# A nanobody against a DUF3572 domain

An arginine stands out on one helix of this site, its charged side chain flanked by leucines, alanines and an isoleucine. The target is a DUF3572 domain-containing protein from Alphaproteobacteria.

Target sequence: MDREKAEITALRALAYLAGNEKNLDRMMRETGIDPRDLATTGDSGEILAGILDFLLGHEDMLIDFCEHEKMDALTPARARRLLPGAPMEDY

Starting nanobody: EVQLVESGGGLVQPGRSLTLSCAASGFISSNYVVGWYRQAPGKQRELVAAILIDFAIYADSVKGRFTISRDNAKNSIYLQMNSLRPEDTALYYCAALVPGGGGQDYWGQGTQVTVSS

Backbone model:
């Protein structure tokens, strides 16, 4: 996994969340991210990391996302570690 | 099948502007994540900007200087690059990420942007 693949994984997570208004609204409320705001704070890495943090904290969504994308269940956690603000310890 | 073709690159002086265009040969759904990536010599390719519907995300290094846009009628994606700096020198790629399994992604061949005095 490299940084580019990590960014793509997080972008796919955003698309997954955007496909369900309830999930997207919950993500925005819990993270404070509003992609529709042109003045969205932070860089793309911080925004994408926040999206993955939200997904990783919601196991049912995480499993569904990985099934939807035909993705290894460990891939989102691996991607998160390559984005800014990653915790020192593994998930 | 979708083919992406970038254009608009070139050699420009620092502080100048360029508009990159990405023409798609096939349908790009509004739920595809479309974006621009760049690769400088000896560096890993990095995200510059991405857009999904009206959600836009920018790398911190370009925020406030670059604007991504999408014109569905022209089946095209644009990157307006203002206040260009030498560190923006790179090969710029257009990409479309298709949702769902199978890892179907489309990438262009890239267009070179060189910012030098």
């Amino acid at each position: 996994m490299d940084r580019e693949k990590a960014e793509i994984t997080a972008l796919r997570a955003l698309a997954y969340l955007a496909g369900n208004e309830k999930n997207l609204d919950r993500m925005m409320r819990e993270t404070g991210i509003d992609p529709r705001d042109l003045a969205t704070t932070g860089d793309s890495g911080e925004i994408l990391a926040g999206i993955l943090d939200f997904l990783l904290g919601h196991e049912d969504m995480l499993i569904d996302f990985c099934e939807h994308e035909k993705m290894d269940a460990l891939t989102p956690a691996r991607a998160r570690r390559l984005l800014p603000g990653a915790p020192m310890e593994d998930y | 099948e979708v083919q992406l073709v970038e254009s608009g690159g070139g050699l420009v002086q620092p502080g100048r502007s360029l508009t990159l265009s990405c023409a798609a040969s096939g349908f790009i759904s509004s739920n595809y994540v479309v974006g621009w990536y760049r690769q400088a010599p000896g560096k890993q390719r990095e995200l510059v900007a991405a857009i999904l519907i009206d959600f836009a995300i920018y790398a911190d290094s370009v925020k406030g200087r670059f604007t991504i846009s999408r014109d569905n009628a022209k089946n095209s994606i644009y990157l307006q690059m203002n206040s260009l700096r030498p560190e923006d020198t790179a090969l710029y790629y257009c990409a479309a990420l298709v949702p769902g399994g199978g890892g179907q992604d489309y990438w262009g061949q890239g267009t070179q942007v060189t910012v030098s005095s």

Every statement about binding here rests on computed assessments of predicted structures, and neither is measured. Numbering is sequential along each chain, not by an antibody scheme. Each candidate is built on and compared with the reference, the best design so far. Replacements are always in the binder.

## CDR3 and the charged edge

V98D/G102K changes a valine whose backbone hydrogen-bonds to target R12 and a glycine that grazes target E69 and K70. Computed binding goes down. Neither new residue holds a steady contact, and binder G100 loses its backbone bond to target E69. The pair may unsettle the loop.

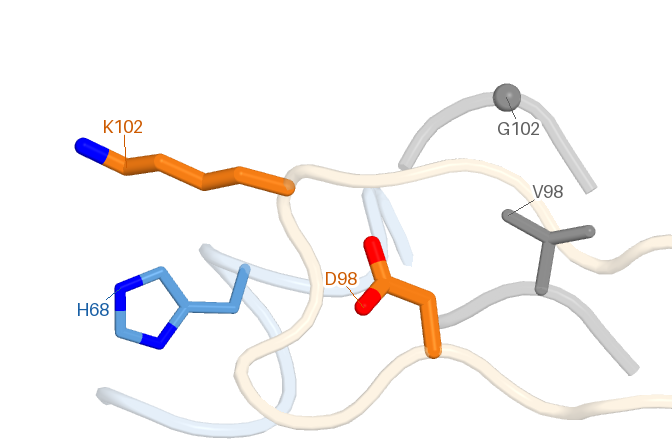
V98D/G102K near target H68, with old side chains gray, new ones orange and target residues blue. The close-ups each come from a single predicted structure, whose polar contacts are dashed; only those that persist from model to model count as bonds in the text.

## CDR2 and the hydrophobic face

L52A shortens a leucine lying against target L14 and A15. Predicted binding is stronger, and this becomes the reference. Alanine keeps both contacts, binder I53 and F55 reach target A18, and binder G102 gains a backbone bond to target E69. Less bulk probably lets the loop settle against the helix.

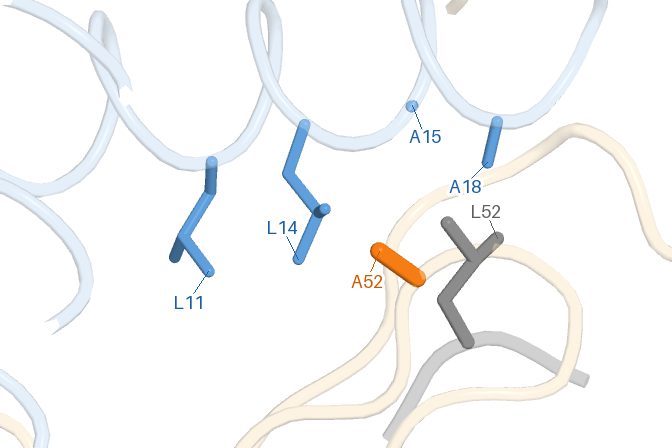
L52A with target L11, L14, A15 and A18.

D54W replaces an aspartate that has no stable partner. The candidate comes out behind. Tryptophan rests on target L24 and R36, so the contacts alone do not explain the loss.

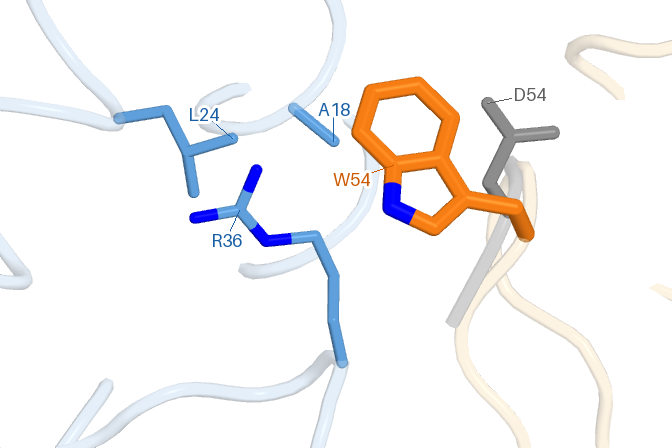
D54W with target A18, L24 and R36.

A56Y enlarges an alanine that just brushes target L38. Computed binding is essentially unchanged, and the reference stays. Tyrosine only skims target L38 and A39, apparently burying too little of its ring to help.

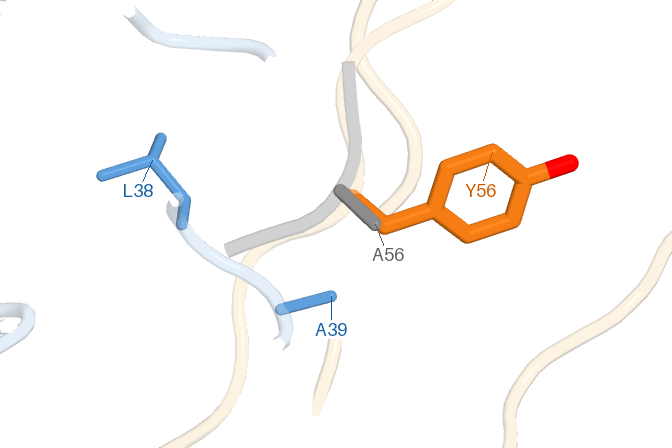
A56Y beside target L38 and A39.

## CDR1 and CDR3 around the central helix

V33A/L97F alters a CDR1 valine on target L11 and a CDR3 leucine on target I8. The result is a better predicted binder, and both replacements carry forward alongside L52A. Binder A33 still meets target L11, while F97 spans target I8, L11 and R12. Binder I57 also gains target L48. The ring plausibly covers the aliphatic side chains and the arginine's stem while alanine makes room, but neither replacement is tested alone.

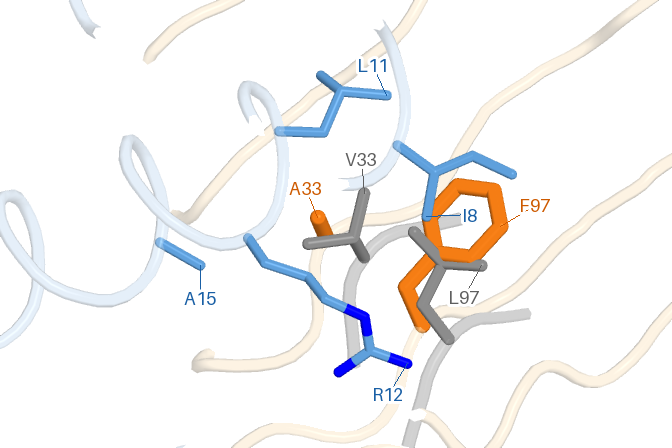
V33A/L97F with target I8, L11, R12 and A15.

G103A adds a methyl group to a CDR3 glycine lightly touching target R12 and E69. Predicted binding holds level, so glycine stays. Alanine merely grazes R12, which suggests a peripheral position.

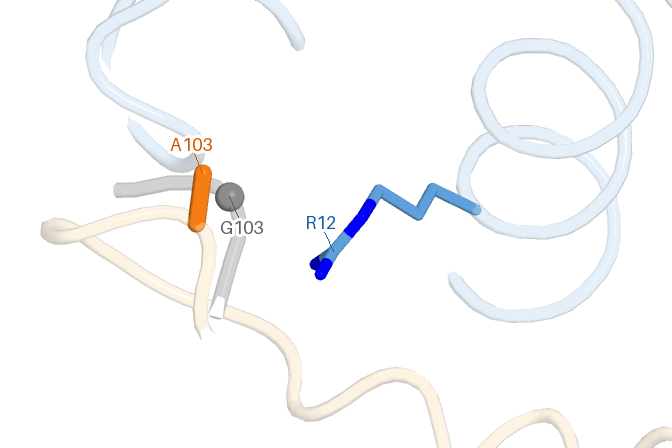
G103A beside target R12.

## The CDR2 and CDR3 surfaces

A56W puts tryptophan in place of the CDR2 alanine, now in faint contact with target P35. Predicted binding is weaker. The ring hardly reaches target L38, and binder I57 loses target L48. As with tyrosine, bulk buys little packing here, and this larger ring may disturb its neighbor.

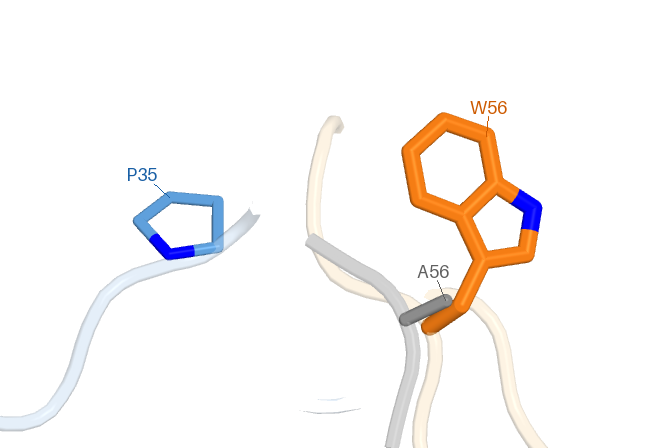
A56W beside target P35.

A52W enlarges the alanine seated on target L14 and A15. Computed binding goes down sharply. Tryptophan contacts both, plus target L11, but binder A33 loses L11 and binder I53 loses target A18. A large side chain probably props the surfaces apart.

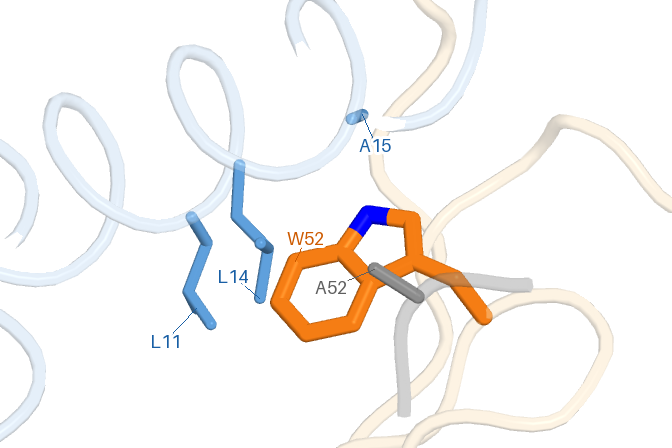
A52W with target L11, L14 and A15.

G103Y returns to the CDR3 glycine at the fringe of target R12 and E69. The prediction is roughly a tie, and the reference stands. Tyrosine lies against target M71, a contact that seems to add little.

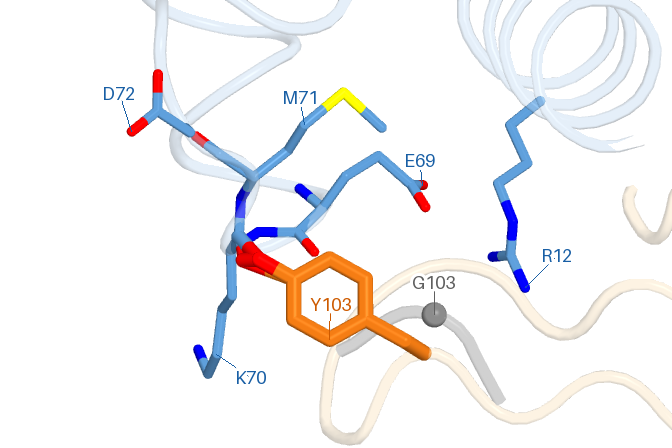
G103Y with target R12, E69, K70, M71 and D72.

## The CDR2 tip and following strand

F55D exchanges a ring nestled among target A18, L24, M28, P35 and R36 for a short acid. The candidate comes out far behind in the prediction. Of those partners, aspartate keeps only P35, and a new backbone bond from binder A56 to target A39 does not compensate. A charged group likely suits this largely nonpolar pocket poorly.

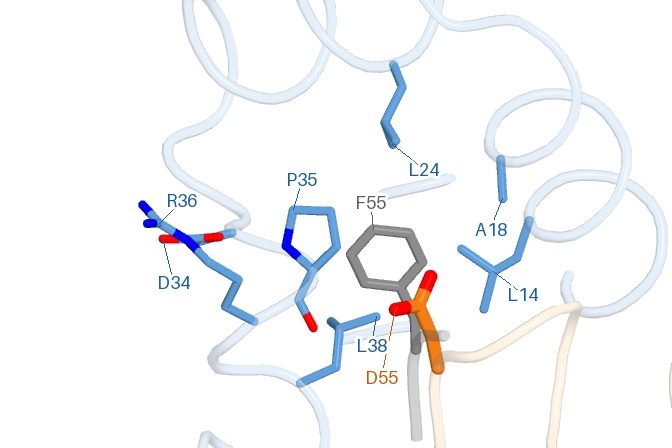
F55D with target L14, A18, L24, D34, P35, R36 and L38.

D54W is tried again, now on the reference containing V33A/L97F, where the aspartate brushes target R36. Computed binding goes up, and the replacement is kept. Tryptophan covers target L24, M28, P35 and R36, whereas earlier it reached only L24 and R36. The intervening pair may shift the binder enough for the ring to bury more nonpolar surface. The same replacement can thus have opposite effects in different backgrounds.

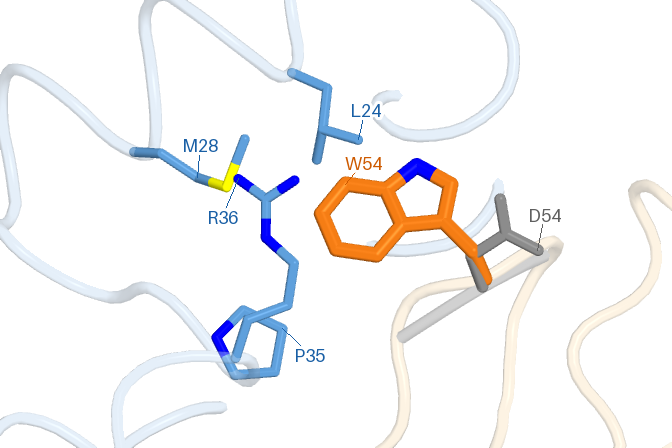
D54W with target L24, M28, P35 and R36.

I57L/A59V changes an isoleucine set against target S44, I47 and L48 and an alanine skimming target D43 and S44. This is a poorer predicted binder. Both positions keep their partners, although binder framework Y37 loses its hydrogen bond to target E7. Altered branching may nudge the binder, but the local contacts offer no clear explanation.

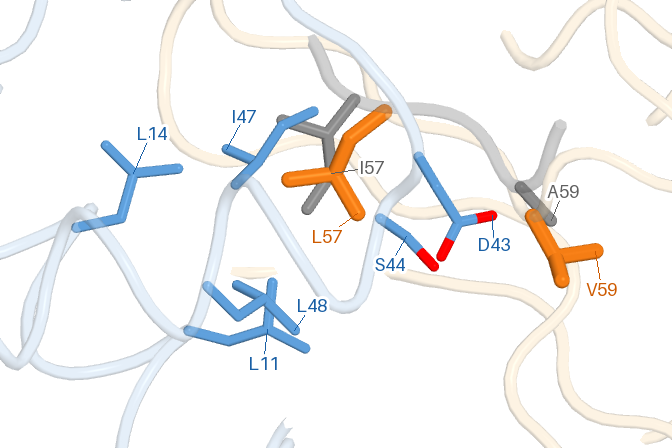
I57L/A59V with target L11, L14, D43, S44, I47 and L48.

## The CDR3 tip

G100H/G103D replaces one glycine whose backbone bonds to target E69 and another that grazes target R12. Predicted binding is about the same, and neither is kept. Histidine leans on and hydrogen-bonds to target H68, while aspartate only brushes target K5 and R12. One polar contact may simply be traded for another.

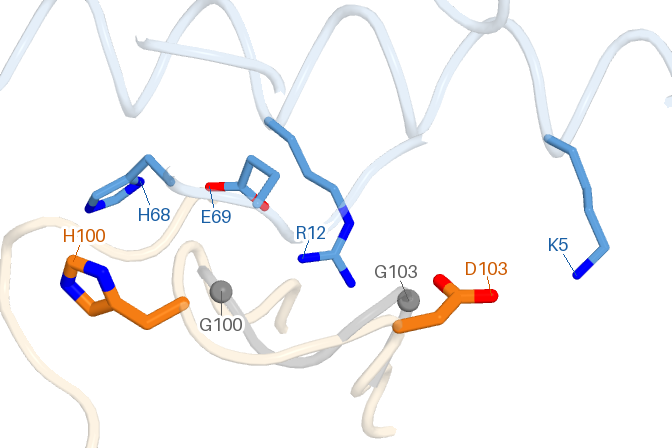
G100H/G103D with target K5, R12, H68 and E69.

## The hydrophobic pocket and its surroundings

F55L/A59L changes the phenylalanine, now contacting target L14, L24, M27, M28 and P35, and the alanine loosely beside target D43 and S44. Predicted binding is much weaker. Binder L55 retains only target L14 and P35, and L59 remains marginal. Binder W54 also loses target M28. Leucine probably underfills the pocket, though A59L may share the blame.

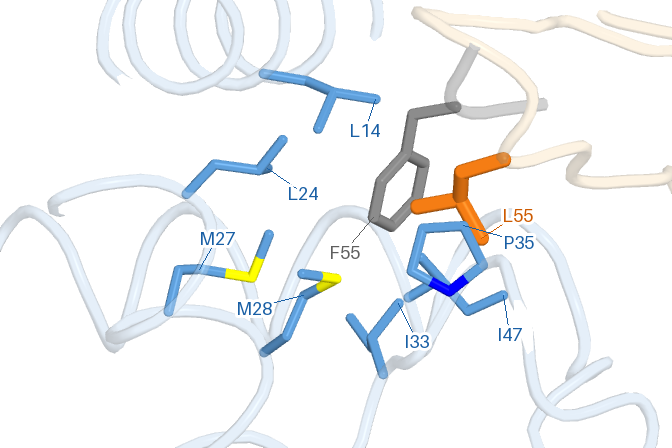
F55L with target L14, L24, M27, M28, I33, P35 and I47.

A52L/P99S restores leucine at the position facing target L14 and A15, and replaces a CDR3 proline that lightly meets target R12, H68 and E69. Computed binding drops steeply. Leucine keeps only A15, and binder I53, W54 and F55 lose target A18, M28 and L24, respectively. Serine touches target A15 and hydrogen-bonds to E69. Crowding at position 52 would fit the earlier candidates, but losing proline's rigidity could matter too.

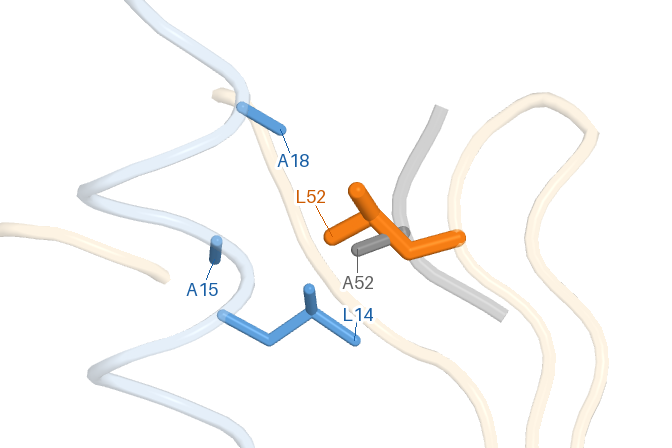
A52L with target L14, A15 and A18.

F55M/Y58S replaces the same pocket phenylalanine and a tyrosine bonded backbone to backbone with target S44. The outcome is a far poorer predicted binder. Serine preserves that bond, but methionine reaches only target L14 and L38, and binder A52 and W54 lose target A15 and R36, respectively. A flexible chain seems a poor substitute for the flat ring, although the two replacements cannot be separated.

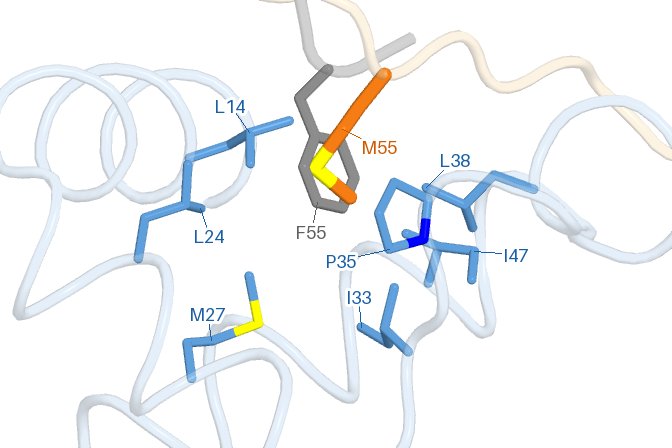
F55M with target L14, L24, M27, I33, P35, L38 and I47.

## The CDR1 rim

N31F replaces an asparagine in glancing contact with target A15. In the prediction, the candidate falls behind. Phenylalanine settles on target A18 and G19, and these added contacts leave the decline unexplained.

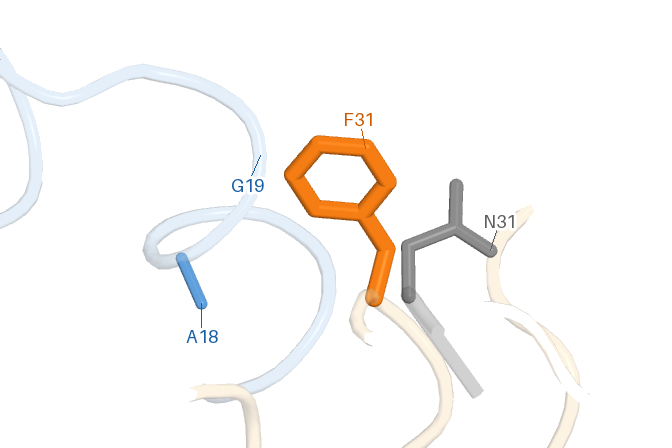
N31F beside target A18 and G19.

## The whole interface

The best design carries V33A/L52A/D54W/L97F, and its predicted binding is far stronger than that of the starting nanobody.

Final sequence: EVQLVESGGGLVQPGRSLTLSCAASGFISSNYAVGWYRQAPGKQRELVAAIAIWFAIYADSVKGRFTISRDNAKNSIYLQMNSLRPEDTALYYCAAFVPGGGGQDYWGQGTQVTVSS

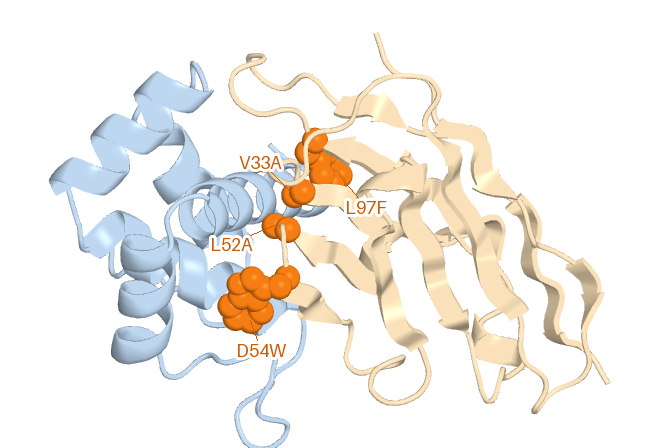
The final complex, with the target pale blue, the binder pale orange and side chains that differ from the start as orange spheres.

The predictions favor aromatic rings over the target's nonpolar patches, with small residues where the helix comes close. In CDR2, that means F55 in the pocket formed by target L14, L24, M27, M28 and P35, and alanine at position 52 against target L14 and A15. Binder A33 and F97 are favored as a pair around target L11, and W54 helps only in the background that includes them.

Other contacts frame this core. Binder I57 rests on target S44, I47 and L48, while binder D105 and R45 form salt bridges with target R12 and E4, respectively. The CDR3 backbone bonds to target R12 and E69.

The predictions argue against bulk at binder position 52, nonaromatic residues at 55, phenylalanine at 31, tryptophan at 56 and the charged pair V98D/G102K, while position 103 appears indifferent. Against this target, a new contact is most likely to improve computed binding when the neighboring residues keep theirs.